Biochemist: A lone tryptophan sits beside a patch of phenylalanines and leucines on our target, a VapC family toxin from a type II toxin-antitoxin system of Hymenobacter. The binder is a nanobody, numbered sequentially rather than by an antibody scheme.

The target sequence is: MRALLDTNIIIEFWKKNPLMLRHLQVFVPNGFIISAATEAELIVGALNRADLQKIRQDLQLLEVLPLTPAISQLTSDLLVKYTLSHCLSFTDALIAATALHHRLPLFTLNRKDFHYIAGL

The starting nanobody is: QVQLQESGGGLVQPGGSLTLSCAASGYTGSIATMGWFRQAPGKENEGVAAILTIYGITTYADSVKGRFTISRDNAKDTVYLRMNSLKPEDTAIYYCASYKKNIFRESKADYWGQGTQVTVSS

Computed backbone of the complex, before any changes:
Amino acid sequence: MRALLDTNIIIEFWKKNPLMLRHLQVFVPNGFIISAATEAELIVGALNRADLQKIRQDLQLLEVLPLTPAISQLTSDLLVKYTLSHCLSFTDALIAATALHHRLPLFTLNRKDFHYIAGL
Amino acid sequence: QVQLQESGGGLVQPGGSLTLSCAASGYTGSIATMGWFRQAPGKENEGVAAILTIYGITTYADSVKGRFTISRDNAKDTVYLRMNSLKPEDTAIYYCASYKKNIFRESKADYWGQGTQVTVSS
């Protein structure tokens, strides 16, 4: 199974949450895929230099889908459509745009933040 | 420089058991995934089982679920494939593969073992 994993999924994965590890089994054949927005969020969350080094090492084990001009445009379109109606954040818009552009389902702990987005 | 050394293959009767092992050596980074593929005569490679070494997540082909178990020695870069209730269709050359990423796909393997023959026949 191939899906875009959101930031909170990766956080729970790195904590070795047993329930999360069980849920992630289906993604092993195709690898664990994240957006560049998730990569940035994980990096920004570093507590100190040692934590940053650990985060960078762990990120090397994941596939990171880069931002592209098409994803940037789709992010803007999603924000125009949903920021006032559903408080869609910049980061969530980037994640959603990456998933839509690559035609990937989004695997998330916060379905309420994304369920209203058409085509996701 | 990186070597995967397989062992444990052989001839067994249907219903029998074997345990394969694969020892990794000679690499300078971490191994993220180790797993087994098999190739039966006249067939394409099939992914059999894999384990994410840091996290312990396992995956299995549907054809072997409940019969095969993959495990890892936490102190070593060695994985084991315990094969129970063996059937003639399990006859194949079994190959160990290792990955620098959390993935188990034939085209993405970073290193391969030499293969070990498993033959299940009466």

How do they meet?

Structural biologist: The structures and the effects on binding all come from computation, not measurement. The nanobody's CDR2 lies against the target's helical residues F13, W14, L21, Q25 and V28. CDR3 touches the stretches from V28 to F32 and from Q60 to L62, while A32 in CDR1 meets target L61.

Biochemist: What does N102->W/F104->V in CDR3 do?

Structural biologist: It is predicted to be very harmful. Binder N102 originally rests on target F32 and shares a backbone hydrogen bond with L61, and binder F104 makes a similar bond with V28. The variant cannot be placed reliably on the target, so its contacts offer no explanation.

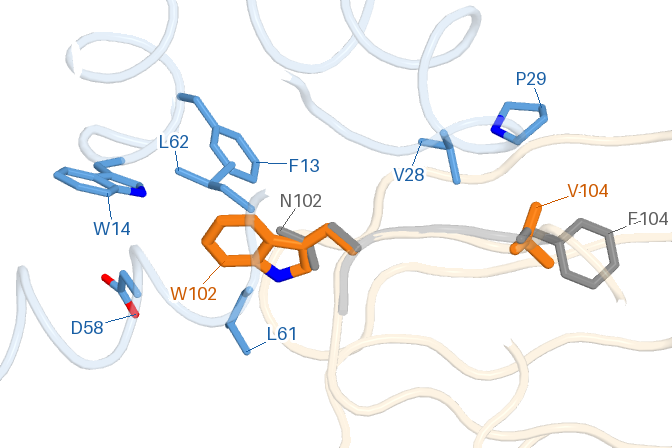
N102->W/F104->V is shown near target F13, V28, P29 and L61, with old side chains gray, new ones orange and target residues blue. The close-ups each come from a single predicted structure, whose polar contacts are dashed; the description keeps to bonds found in a majority of the models.

Biochemist: And L52->E/Y55->L in CDR2?

Structural biologist: That ranks far worse than the start. Binder L52 covers target V28 and F32, while Y55 spreads over F13, W14, K16 and L21. No dependable structure emerges afterward. A charge on a greasy surface and the loss of a broad ring could each be costly.

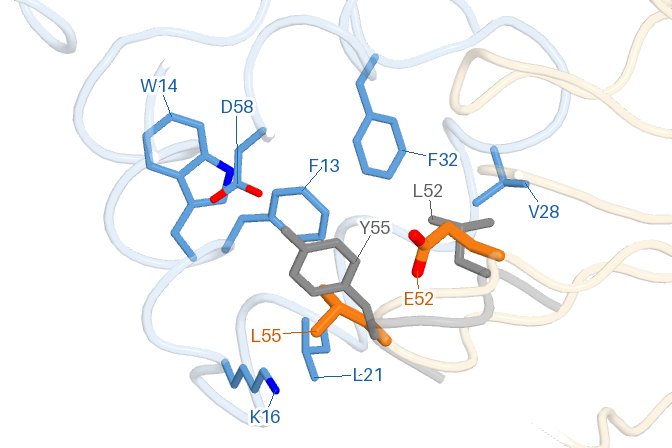
L52->E/Y55->L is shown with target F13, W14, K16, L21, V28 and F32.

Biochemist: How about I54->W/F104->L, one substitution in each of those loops?

Structural biologist: The predicted effect is strongly negative. Binder I54 only grazes target K16 and L61, and F104 bonds to V28 through its backbone. The variant's position is again uncertain, so crowding by the bulky tryptophan is only a guess.

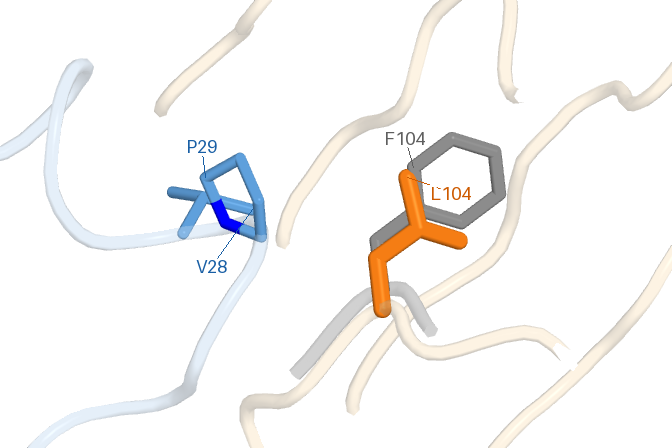
F104->L is shown beside target V28 and P29.

Biochemist: What about I54->V/F104->Y at the same positions?

Structural biologist: It underperforms in silico, though less severely. Valine removes just one carbon and tyrosine adds just a hydroxyl, yet there is no trustworthy arrangement of the complex to show which matters. The start remains the parent sequence.

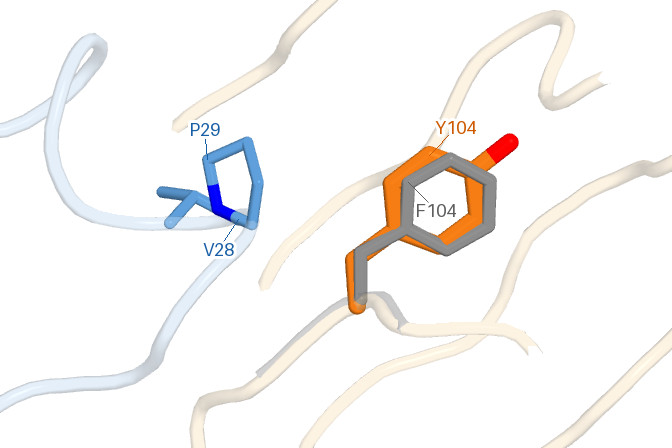
F104->Y is shown beside target V28 and P29.

Biochemist: What happens with N102->Y/S107->D in CDR3?

Structural biologist: This variant ranks better and becomes the parent sequence. Where asparagine lay against target F32 alone, Y102 reaches F13, F32, L61 and L62, keeping the backbone bond to L61 and adding one to F32. Binder position 107 has no lasting contact before or after, so the likely cause is the ring filling a hydrophobic hollow. Elsewhere, binder I57 leaves F32, and R105 trades its hydrogen bond to target N30 for contact with P29.

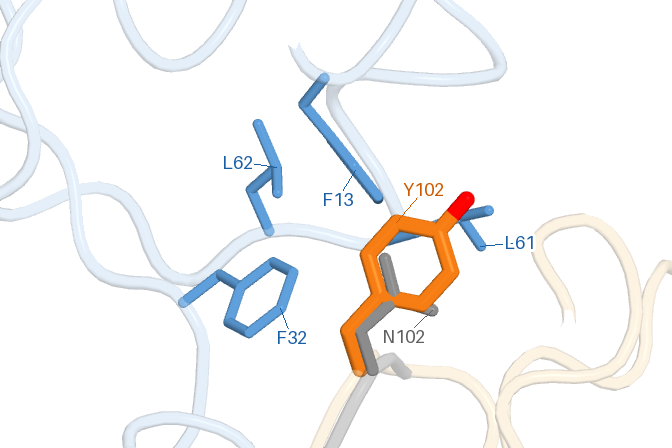
N102->Y is shown among target F13, F32, L61 and L62.

Biochemist: From that parent sequence, how does I57->N/Y102->L fare?

Structural biologist: It ranks much worse. In CDR2, I57 touches target F13, L21 and Q25, whereas asparagine keeps only L21, adding a hydrogen bond to its backbone. L102 retains both backbone bonds but no longer nestles against F32 or L62. Binder A32 also loses target L61, and Y55 loses W14. Hydrophobic coverage thins in both loops, and the new bond apparently cannot compensate.

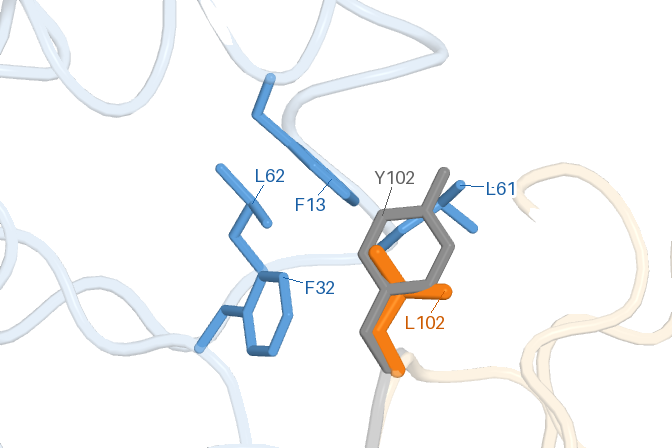
Y102->L is shown among target F13, F32, L61 and L62.

Biochemist: And I57->L/F104->M?

Structural biologist: The pair is predicted to be harmful. Binder L57 keeps target L21 and Q25 but shifts from F13 toward L24 and V28. M104 keeps the backbone bond to V28 and adds one to P29, and the backbones of binder T58 and R105 gain bonds to Q25 and P29, respectively. The interface looks richer, so the contacts do not readily explain the decline.

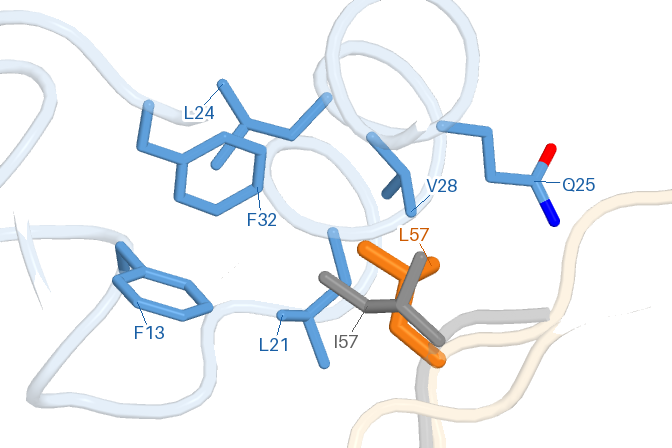
I57->L is shown with target F13, L21, L24, Q25 and V28.

Biochemist: What of A32->T/Y102->E, in CDR1 and CDR3?

Structural biologist: It underperforms badly in silico. Binder T32 touches target L61 as alanine did. E102 still meets F13, F32 and L61, but gives up L62 and the backbone bond to F32. Neighboring K101 loses its contact with L61 and its bond to L62, although F104 settles against V28. Burying a carboxylate among nonpolar residues is the likelier problem.

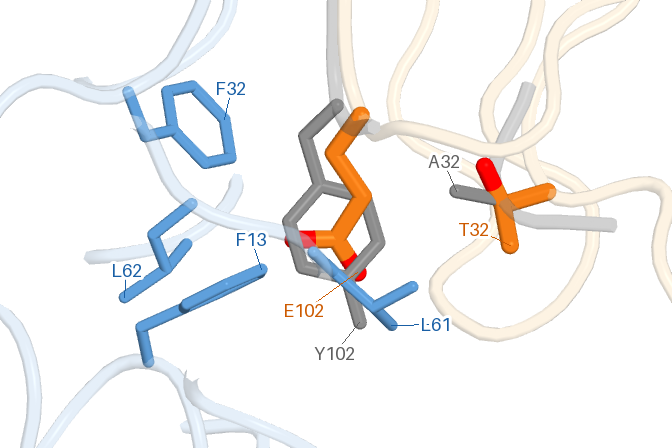
A32->T/Y102->E is shown with target F13, F32, L61 and L62.

Biochemist: How does Y55->Q/R105->S compare?

Structural biologist: It is predicted to be harmless, about level with the parent sequence, and is not carried forward. Binder Q55 holds target F13 and L21 but releases W14 and K16. S105 only brushes P29, where arginine lay along P29 and N30. Binder L52 gains F13 and the T58 backbone bonds to Q25, so either these gains offset the losses or the lost contacts contribute little.

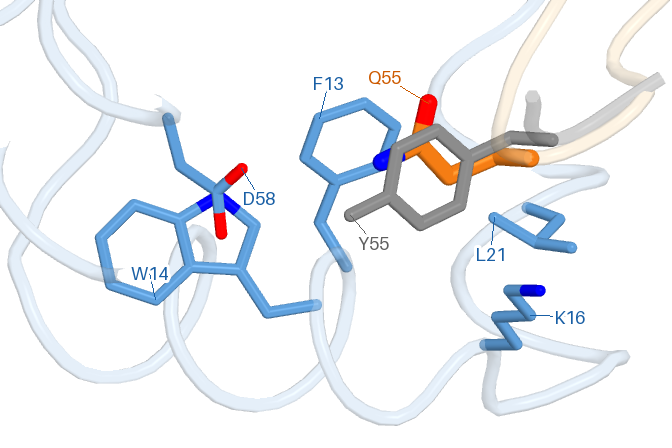
Y55->Q is shown with target F13, W14, K16 and L21.

Biochemist: What does Y102->L/R105->A give?

Structural biologist: Its predicted effect is negative. Binder L102 loses target L62 and the backbone bond to F32, and A105 hardly reaches P29. Binder A32 comes off L61 and Y55 off W14 and L21, though T58 gains its bond to Q25. Since shortening R105 is tolerated in the previous variant, I suspect the missing ring at 102.

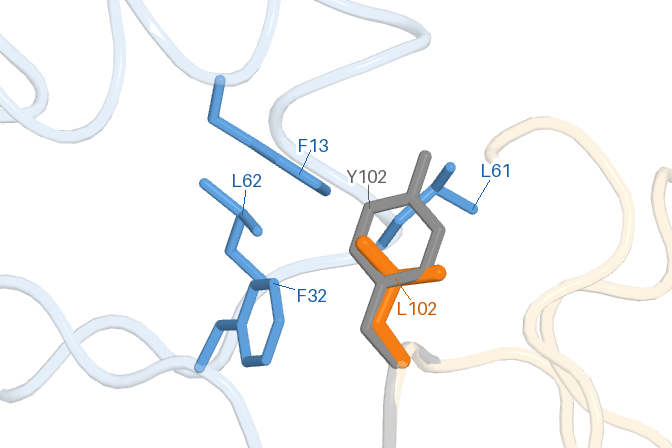
Y102->L is shown against target F13, F32, L61 and L62.

Biochemist: And L52->M/T59->M in CDR2?

Structural biologist: That ranks worse. Binder M52 keeps target F32 but exchanges V28 for F13, and position 59 moves from V28 to P29. Binder I57 regains F32, and T58 bonds to Q25. Uncovering V28 may outweigh those gains, as may the cost of ordering flexible methionines, but the two substitutions cannot be separated.

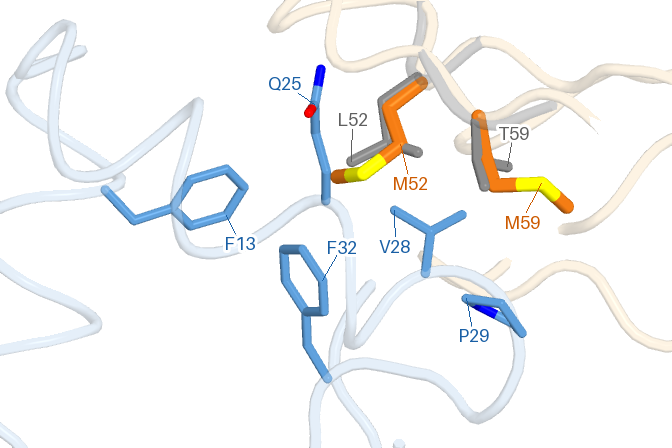
L52->M/T59->M is shown with target F13, Q25, V28, P29 and F32.

Biochemist: What about I103->T alone, in CDR3?

Structural biologist: It is predicted to be helpful, and it joins the parent sequence. Isoleucine presses on target N30 and G31, while threonine only skims the stretch from V28 to G31. Binder F104 now lies against V28 and P29, so a smaller, more polar neighbor may suit this turn and let the ring settle. The gain comes even though binder R105 stops resting on P29 and approaches target R2, another positive charge.

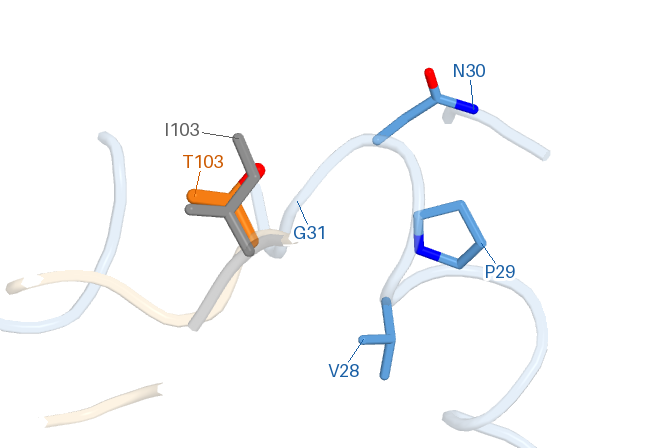
I103->T is shown beside target V28, P29, N30 and G31.

Biochemist: With that in place, what does Y102->T do?

Structural biologist: It underperforms the parent sequence in silico. Binder T102 keeps both backbone bonds, still touches target F32 and adds a side-chain bond to the L61 backbone, while I57 gains V28. But the ring's packing against F13, L61 and L62 is gone. As a single substitution, this is the clearest sign that filling the hollow matters more than an extra hydrogen bond.

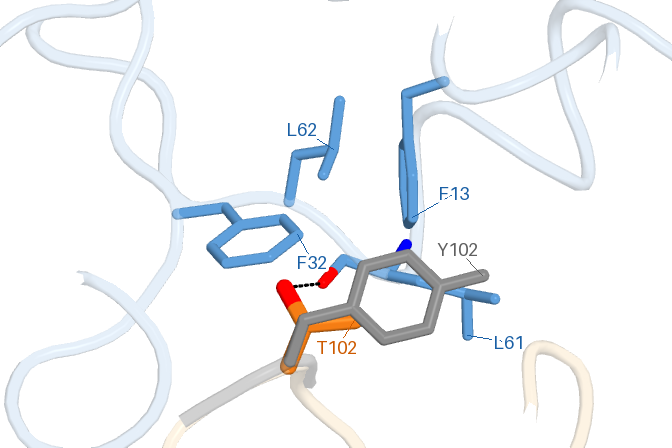
Y102->T is shown among target F13, F32, L61 and L62.

Biochemist: Farther along CDR3, how does K108->Q fare?

Structural biologist: The predicted effect is neutral, and the parent sequence stays. The lysine has no stable partner, and glutamine only grazes target E63. Binder L52 picks up F13 without evident benefit.

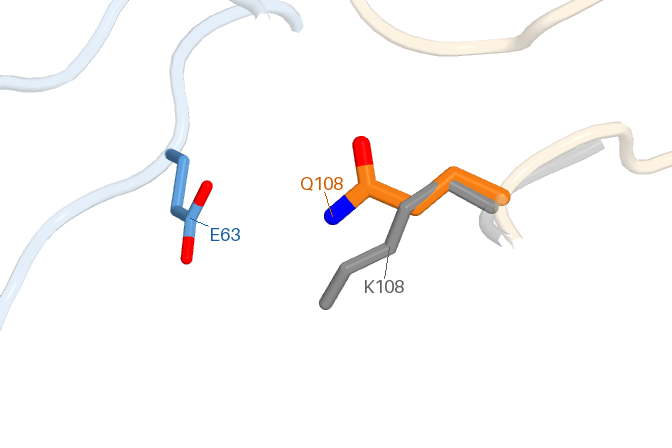
K108->Q is shown near target E63.

Biochemist: And K108->H?

Structural biologist: It ranks about the same too, so lysine is retained. Neither side chain holds on to the target, suggesting that this position lies outside the working interface. Binder L52 gains target F13 and I57 gains F32, again to little effect.

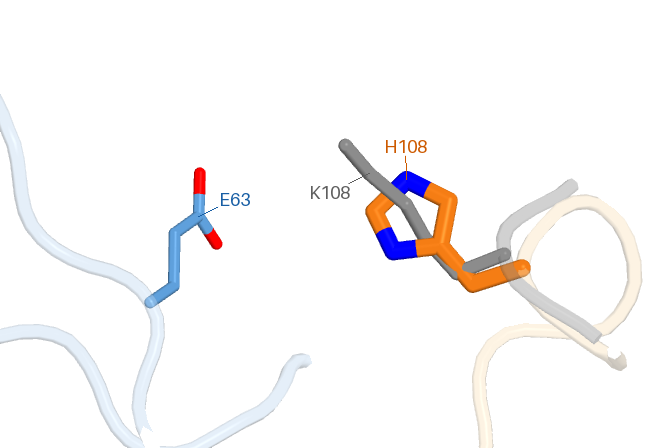
K108->H is shown near target E63.

Biochemist: What happens with S30->I/I57->V, in CDR1 and CDR2?

Structural biologist: It outperforms the parent sequence in silico, and both substitutions are kept. Binder S30 has no persistent contact, whereas I30 reaches target L61. V57 keeps L21 and Q25 but lets go of F13, which binder L52 now touches. Extra hydrophobic cover on L61 is a plausible reason, although neither substitution appears alone.

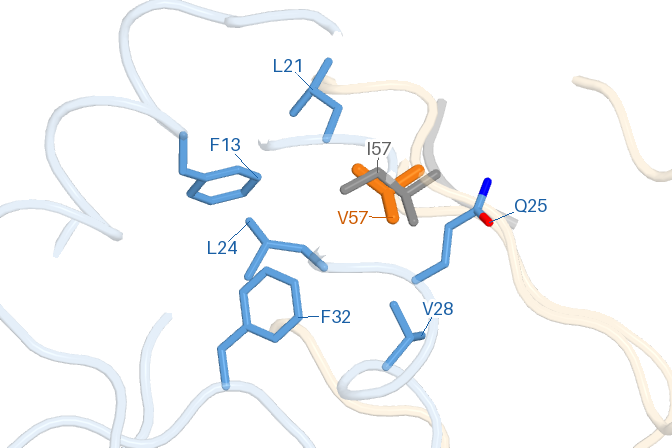
I57->V is shown with target F13, L21, Q25 and their neighbors.

Biochemist: Which design is best overall?

Structural biologist: That one, which carries S30->I/I57->V/N102->Y/I103->T/S107->D. It ranks far better than the start, and its interface is predicted with confidence.

Its sequence is: QVQLQESGGGLVQPGGSLTLSCAASGYTGIIATMGWFRQAPGKENEGVAAILTIYGVTTYADSVKGRFTISRDNAKDTVYLRMNSLKPEDTAIYYCASYKKYTFREDKADYWGQGTQVTVSS

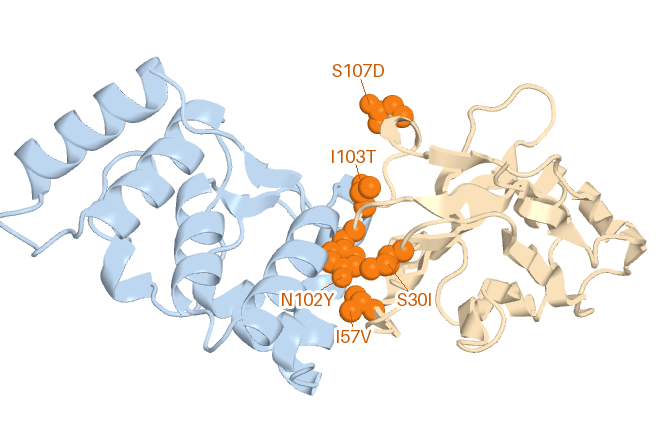
The whole final complex is shown with the target pale blue, the binder pale orange and the side chains that differ from the start as orange spheres.

Biochemist: So what does this target want from a binder?

Structural biologist: The predictions favor hydrophobic coverage framed by backbone hydrogen bonds. The best-supported choice is an aromatic tyrosine at binder position 102, spanning target F13, F32, L61 and L62. Around it, binder I30, A32 and K101 cover L61, with K101 also bonding to the backbone of Q60 and L62. A small polar threonine is preferred to isoleucine at 103, next to F104 on target V28 and P29. In CDR2, the favored set is aliphatic L52 and V57 with a compact T59, together covering F13, L21, Q25, V28, P29 and F32. Binder positions 105 and 108 look tolerant, and glutamine can stand in at 55, at least alongside S105.

The predictions argue against small, aliphatic or acidic residues at 102, and the one variant with tryptophan there also fares poorly. They also disfavor variants with a charge at 52, asparagine or leucine at 57, methionines at 52 and 59, or a replacement for F104, though those warnings all rest on paired substitutions. Extra hydrogen bonds alone do not earn a better rank here, so keep the hydrophobic patch covered first.